Target, a host attachment protein from Ferrimonas: MPDTWVLVADSCHARFFTNEQASGPIVEQYALTNPSGRLHRGDIVSDRQGHNRKGDMGHEAKAQQEGISRFASSVCETLEQARNEGELGKLYVVAPPQFLGELRKHQSTPLQKHVAQELGKNLATSDVDTIRDALPNRL

Starting design, a 117-residue nanobody (VHH): QVQLVESGGGLVQAGGSLRLSCAASGITFSNKILAWYRQDPGKQRALVARIIGNIAKKYDDSVKGRFTISRDNAKNTVHLQMNSLKPEDTAVYYCNAYDPVEKEDYWGQGTQVTVSS

Computed backbone of the complex, before any changes:
Amino acid sequence: MPDTWVLVADSCHARFFTNEQASGPIVEQYALTNPSGRLHRGDIVSDRQGHNRKGDMGHEAKAQQEGISRFASSVCETLEQARNEGELGKLYVVAPPQFLGELRKHQSTPLQKHVAQELGKNLATSDVDTIRDALPNRL
Amino acid sequence: QVQLVESGGGLVQAGGSLRLSCAASGITFSNKILAWYRQDPGKQRALVARIIGNIAKKYDDSVKGRFTISRDNAKNTVHLQMNSLKPEDTAVYYCNAYDPVEKEDYWGQGTQVTVSS
């Protein structure tokens, strides 16, 4: 029987957990990091001035959004490979609402059928116990 | 500079075993999808085994039950344990690491496995 998976992600991090026993723990098995999920460089200082920065903000925001979209695609590609390999059972997705939207854009119809529940929370940097407590008692 | 180096290939009699190893420099395997491919003369590379994380594994049907893929993220290595070898397992075996974020494949140079009857 394929395990239940829990994806906990935001635009910068994706952590993949498995759960063998419905009331049991989750175990982190894999993680991806998106360096393009943040635009916190010296350009942030210029944005604080709020002047003719829309061109620069537009290019940086567009690059950030493209990076976030590519990241969501890579997360879904990872899940799709697990599904194709017969290793993906039920899938729980925990992510902020904006990133849930990005993930849905990249999910194939068969992958969407594995999604048991979505939680609109950012727990991507939380410890495993906090994540487990946010999930249903039986997965 | 990314480099994947395979080792552990060679000549073995049918029924024997080999353990292939692949060590990486310039990239970190822990966030890569890792695989072994084989190539027969005049043919395209074919998947032998793939591993996602620590437990999501796929094998070609011809090697199921005989081959085992594993990874050691601390040593930045991936392995293929090849048991009950048959002459038809003779091929060049390649280590592959796929970065799903950058959408890039990295390949080793290959190691020859030859199984004699």

The site on the target spans strands (W5, E28 to T33), nearby loops (N34, P35, E87) and a helical face (R70, F71, S73, S74, E77, T78, Q81, A82, E85). The binder's CDR1 lies by target Y30, its CDR2 reaches W5, Q29, Q81 and E85, and its CDR3 meets L32, F71 and E77. Numbering is sequential along each chain, with no antibody scheme. All structures and binding outcomes here are computed, not measured. Each trial mutates the working design, the best so far, and is compared with it.

Trial 1 makes R50Q+E102T in the starting design. Binder R50, in CDR2, forms a salt bridge with target E85, while E102, in CDR3, only grazes target R70. The pair likely disfavors complex formation, and the variant has no reliable pose. Glutamine is shorter than arginine and uncharged, so losing the bridge is a plausible cause.

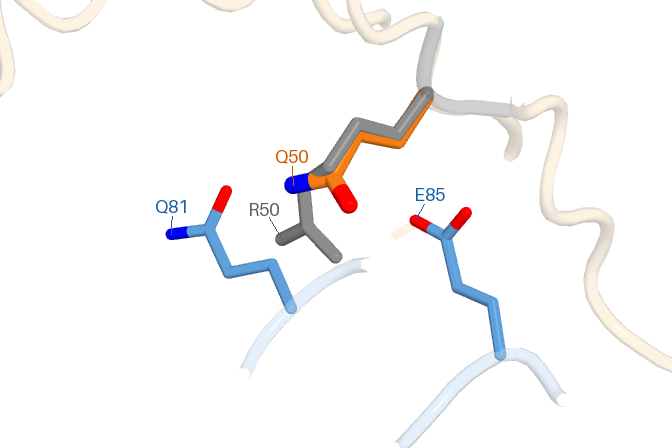
R50Q near target Q81 and E85, with the old side chain in gray, the new one in orange and target residues in blue. Throughout, dashed lines are the polar contacts of just the one model drawn; the description keeps to bonds found in a majority of the models.

Trial 2 is A56T+Y98F. A56 in CDR2 rests against target W5 and E87, and Y98 in CDR3 lies on target E77 and hydrogen-bonds to it. Following these mutations, the modelled complex is less stable, and its geometry is uncertain. Phenylalanine lacks tyrosine's hydroxyl and threonine needs more room than alanine, but their effects cannot be separated.

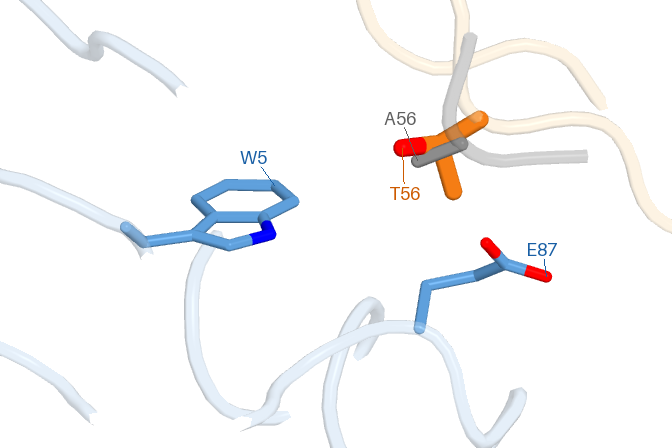
A56T with target W5 and E87.

Trial 3 combines K32H+K103E. K32 in CDR1 brushes target Y30, while K103 in CDR3 hydrogen-bonds to target S73 and pairs with E77. Where these mutations are made, the binder's predicted affinity slips. No dependable pose emerges. The charge reversal is the likelier culprit, since it would put one glutamate next to another.

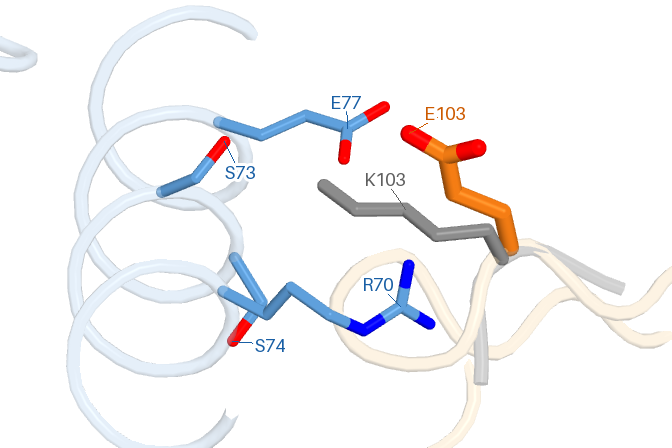
K103E laid onto the earlier design's pose, with target R70, S73, S74 and E77.

Trial 4 is S30L+I52F. Binder S30, in CDR1, lies at the edge of target Y30, and I52, in CDR2, nestles among target Y30, Q81 and A82. Once both are changed, the predicted interaction is undermined, and the binder's placement is unclear. A rigid phenyl ring may be too bulky for the space that isoleucine fills between strand and helix.

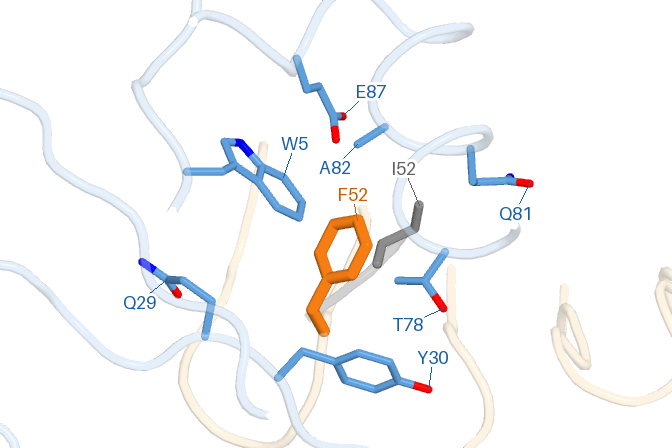
I52F among target W5, Y30, Q81 and A82.

Trial 5 makes T28S+Y98S. Binder T28, in CDR1, has no lasting contact with the target, whereas Y98 has its hydrogen bond and packing with target E77. The pair likely favors complex formation by a large margin, and the variant becomes the working design. Neither serine holds a steady contact, so the contacts do not explain the gain. The tyrosine's bond to E77 appears dispensable.

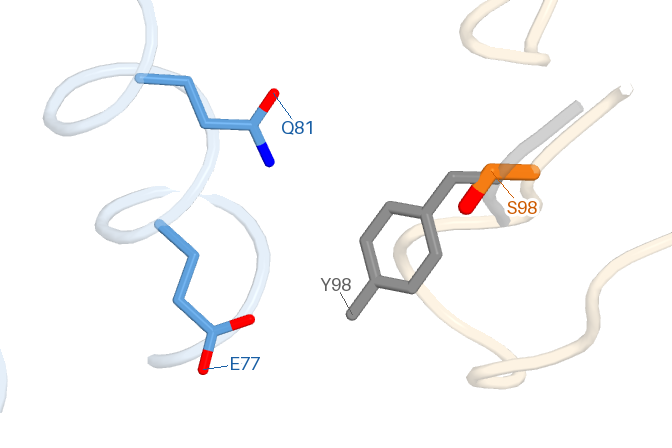
Y98S with target E77 and Q81.

Trial 6 is I33N+E102D. I33 in CDR1 lightly touches target Y30 and Q81, and E102 now grazes target P35. Following these mutations, the complex is predicted to be less stable. N33 gains a hydrogen bond to target Y30, but D102 makes no lasting contact. Binder N31 also loses its backbone hydrogen bond to target Y30, and A56 comes off target E87. The new bond seems not to repay those losses.

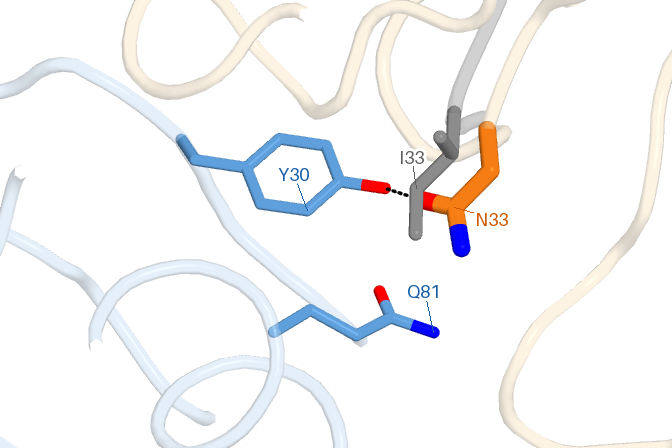
I33N with target Y30 and Q81.

Trial 7 pairs I33T+I55T. I33 skims target Y30 and Q81, and I55 in CDR2 sits against target W5, T18 and Q29. Where both become threonine, predicted affinity falls steeply, with no trustworthy pose. Threonine keeps isoleucine's branching but is smaller and polar, which probably leaves the aromatic surfaces of target W5 and Y30 poorly covered.

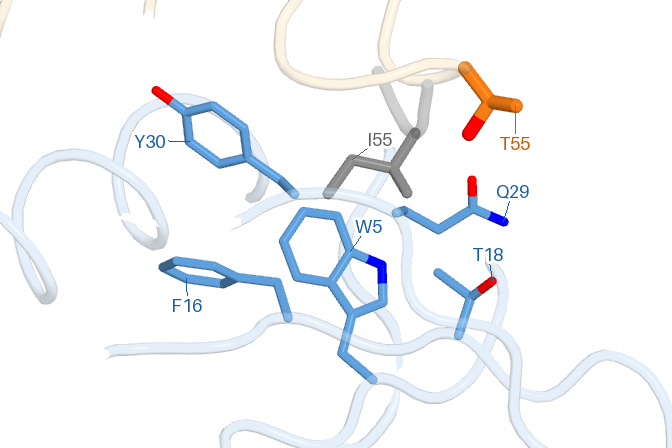
I55T laid onto the earlier design's pose, with target W5, T18, Q29 and Y30.

Trial 8 is S30F+R50S. Binder S30 has only marginal contact with target Y30, and R50 bridges to target E85. Once these mutations are made, the modelled interaction is undermined. F30 settles against target Y30 and A31, but S50 only just reaches target Q81. The binder also loses N31's backbone bond to target Y30 and A56's contact with target E87. Added packing at the rim apparently cannot make up for these and the missing salt bridge.

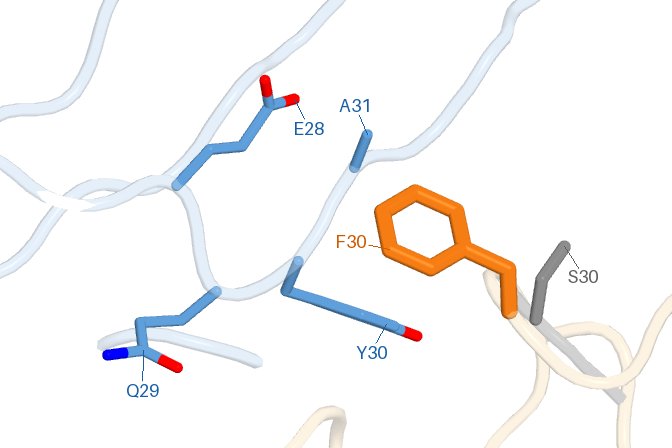
S30F with target Q29, Y30 and A31.

Trial 9 makes N54T+P100Q. N54 in CDR2 shares a backbone-to-backbone hydrogen bond with target Q29. P100 in CDR3 leans on target L32, and its backbone bonds to target S74. The pair likely disfavors complex formation strongly, and the pose is unresolved. Threonine's branch may strain the CDR2 backbone, while glutamine brings a polar amide to a hydrophobic leucine.

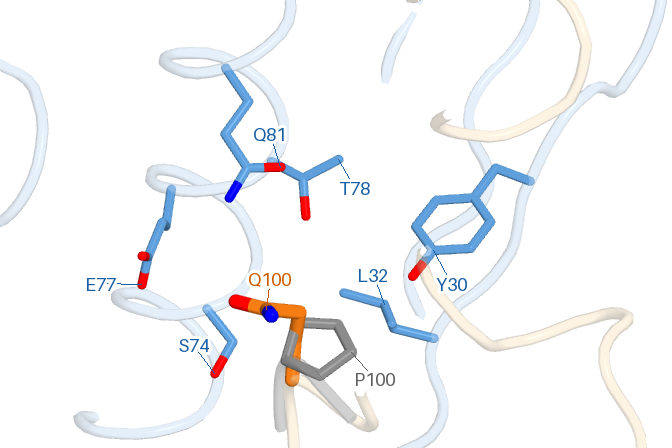
P100Q with target L32, S74, E77 and T78.

Trial 10 is I33T+P100N, replacing the light contact of I33 with target Y30 and Q81, and the proline that meets target L32 and S74. Following these mutations, the computed complex is much less stable and has no well-defined arrangement. Both positions trade hydrocarbon for a small polar group. That may suit neither, although both mutations could not be equally to blame and the pairing does not tell them apart.

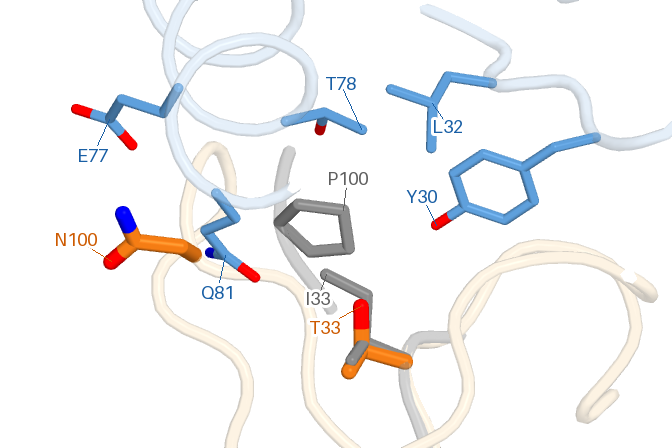
P100N and I33T laid onto the earlier design's pose, with target Y30, L32, E77 and Q81.

Trial 11 makes I52Y+G53M+A56Y, all in CDR2. I52 lies against target Y30 and Q81, G53 just touches target Q29 and Y30, and A56 rests on target E87. Where these mutations are made, predicted affinity drops sharply, and the binder cannot be placed reliably. Every side chain grows, so crowding of a closely fitted loop is a reasonable explanation.

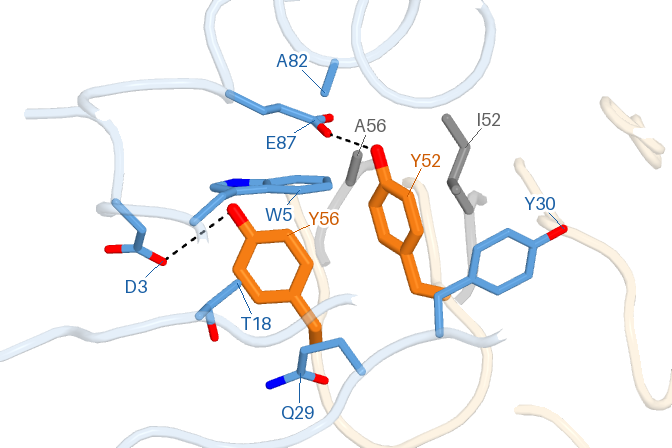
I52Y and A56Y with target W5, Q29, Y30, A82 and E87.

Trial 12 is R50L+I55V. R50 pairs with target E85, and I55 covers target W5, T18 and Q29. Once both are changed, the predicted interaction is severely undermined, leaving no credible pose. Leucine cannot bond to a carboxylate, and valine, a carbon shorter than isoleucine, may leave a gap by the tryptophan.

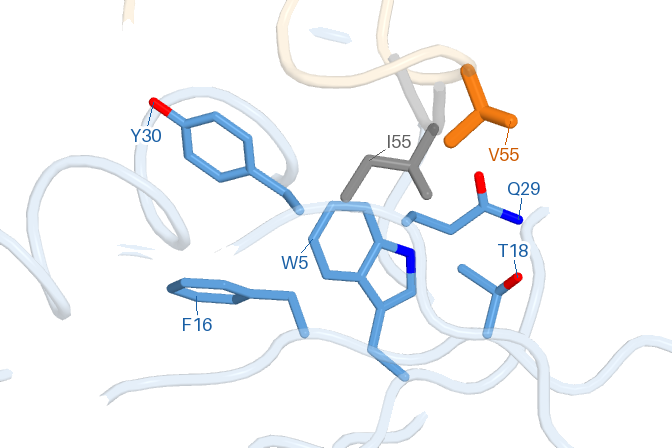
I55V with target W5, T18, Q29 and Y30.

Trial 13 combines R50L+E102H, altering the salt bridge to target E85 and the faint contact with target P35. The pair likely disfavors complex formation to a large degree, and the geometry is again uncertain. Glutamine, serine and leucine at binder position 50 have now all accompanied setbacks. This suggests that arginine's reach and charge matter, although it is never changed alone.

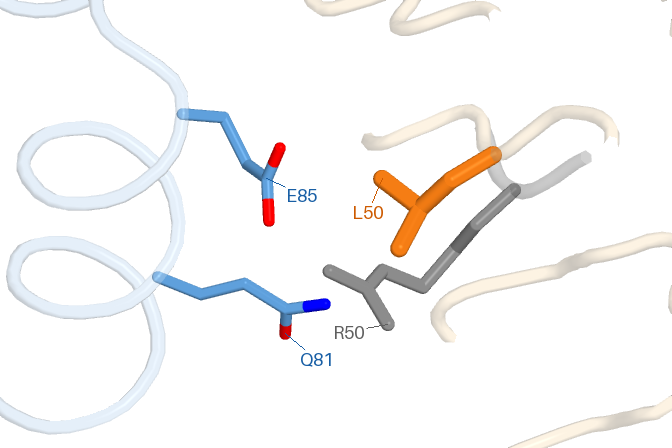
R50L with target Q81 and E85.

Trial 14 is K32G+G53V+N54A. Binder K32 grazes target Y30, G53 sits just within reach of target Q29 and Y30, and N54 bonds backbone to backbone with Q29. Following these mutations, the modelled complex is far less stable, with no settled pose. Glycine allows tight turns that valine resists, so G53V may distort the loop that presents this bond. K32G could also loosen CDR1.

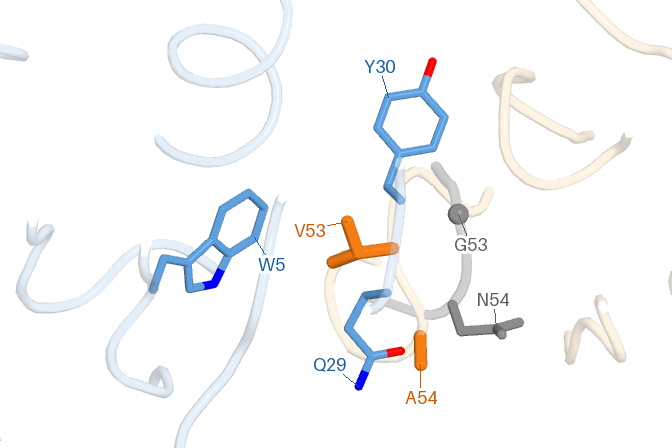
G53V and N54A with target W5, Q29 and Y30.

Trial 15 makes I33W+S98Y. I33 has only slight contact with target Y30 and Q81, and S98 has none that persists. Where these mutations are made, the binder's predicted affinity climbs steeply, and the variant takes over as the working design.

W33 hydrogen-bonds to target Y30 and lies across E77, T78 and Q81 on the helix, while the restored Y98 has no stable contact. Binder R50 gains a hydrogen bond to target Q81 and I55 now packs against target Y30, though A56 leaves target E87 and P100 leaves target L32. The contacts point to tryptophan as the main contributor. Its indole offers both a hydrogen-bond donor and a broad face, apparently filling space that isoleucine, asparagine and threonine cannot. An indirect role for Y98 remains possible.

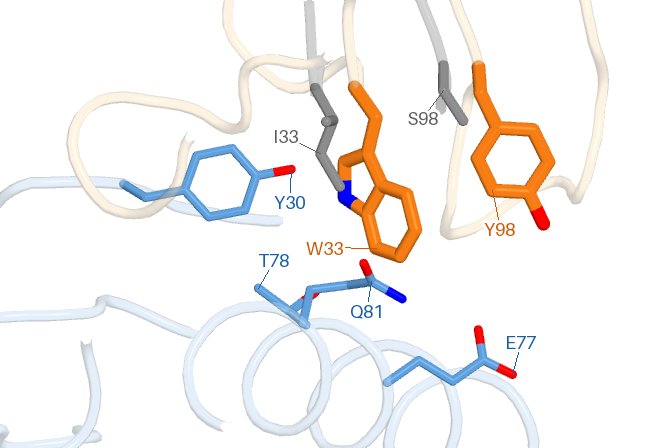
I33W and S98Y with target Y30, E77, T78 and Q81.

Trial 16 is N31D+N54R+P100I. The backbone of binder N31 bonds to target Y30. N54 rests on target Q29 and bonds to its backbone, and the backbone of P100 bonds to target S74. Once these mutations are made, the predicted interaction is strengthened, and all three pass into the working design.

The existing backbone bonds survive. R54 stays against target Q29 and adds hydrogen bonds to that residue and to the backbone of target E28. I100 packs against target L32, S74 and E77. Arginine probably supplies reach and donors that threonine and alanine lack, and isoleucine a nonpolar surface that glutamine and asparagine lack. How the gain divides among the mutations is unknown.

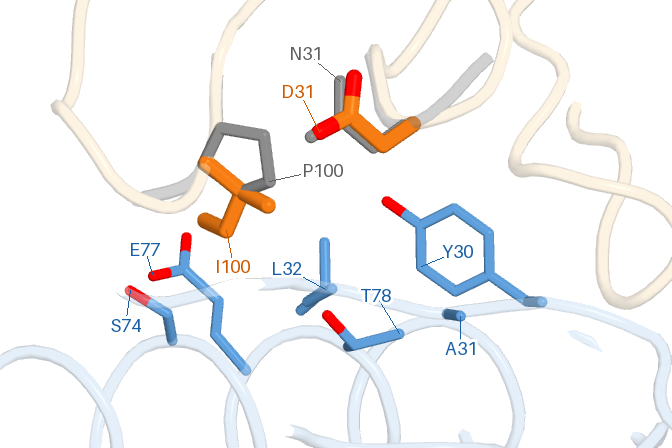
P100I and N31D with target Y30, A31, L32, S74 and E77.

Trial 17 makes I55F+K57Y+E102R. I55 lies against target W5, Q29 and Y30, K57 in CDR2 skims target E85, and E102 brushes target P35 and R70. The set likely disfavors complex formation. F55 keeps the isoleucine's partners and also reaches target A82, Y57 still only skims E85, and R102 finds no steady partner. Meanwhile binder R54 loses its packing and its backbone-to-backbone bond with target Q29. The larger ring next door may push the loop off the strand.

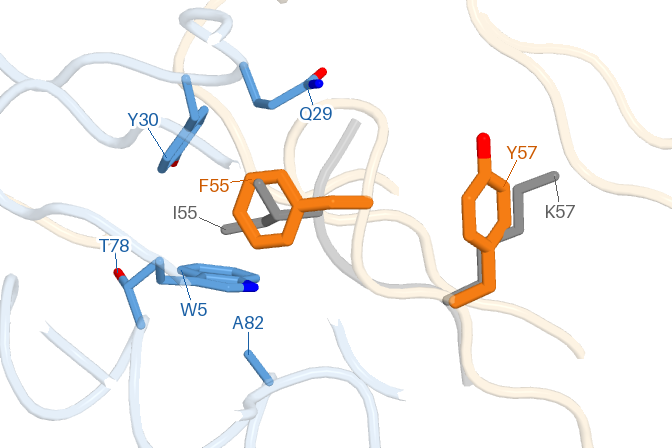
I55F and K57Y with target W5, Q29, Y30 and A82.

Trial 18 is D31N+I100V. Binder D31 bonds through its backbone to target Y30. I100 sits against target L32, S74 and E77, with a backbone bond to S74. Following these mutations, the complex is predicted to be less stable. Both new residues keep the same contacts, and binder K103 even gains a hydrogen bond to target S74, so the contacts do not explain the decline. Valine's smaller surface or the loss of aspartate's charge could be responsible.

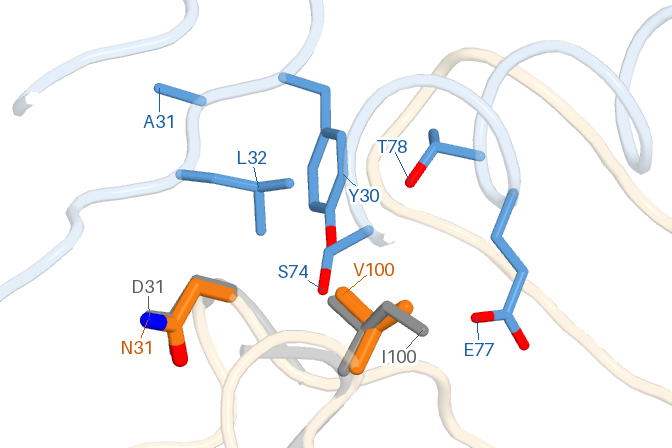
I100V and D31N with target Y30, L32, S74 and E77.

The best design overall comes from trial 16. It carries T28S+N31D+I33W+N54R+P100I relative to the start, with position 98 back at tyrosine. It is predicted to bind far better than the starting design, and its interface is modelled with confidence.

Final design: QVQLVESGGGLVQAGGSLRLSCAASGISFSDKWLAWYRQDPGKQRALVARIIGRIAKKYDDSVKGRFTISRDNAKNTVHLQMNSLKPEDTAVYYCNAYDIVEKEDYWGQGTQVTVSS

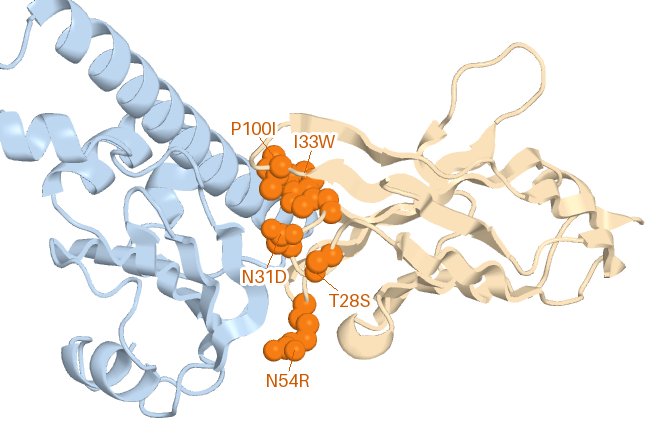
The whole final complex, with the target in pale blue, the binder in pale orange and side chains that differ from the start as orange spheres.

Against this target, the predictions favor a binder that holds the strand and the helix together. Every trial changes several residues, so the preferences at single positions are inferences. At the center, they favor a large aromatic donor at binder position 33, where tryptophan links target Y30 to E77, T78 and Q81. Around it, they favor mid-sized aliphatic side chains: binder I52 on target Y30 and Q81, I55 on W5, Q29 and Y30, I100 on L32, S74 and E77, and V101 on L32 and F71.

The favored polar contacts come from long, basic side chains. Binder R54 bonds to target Q29 and the backbone of E28, R50 bonds to target Q81, and K58 and K103 form salt bridges with target E85 and E77 respectively. Backbone bonds from binder D31, R54 and I100 to target Y30, Q29 and S74 are worth preserving, as is glycine at binder position 53.

The predictions disfavor small or amide-bearing polar residues at binder positions 33 and 100, aromatics at 52 and 55, shorter side chains at 55 and 100, replacing R50, and an acid at 103. They also suggest that a new contact at the rim is a poor trade if it costs a backbone bond to the target's strand.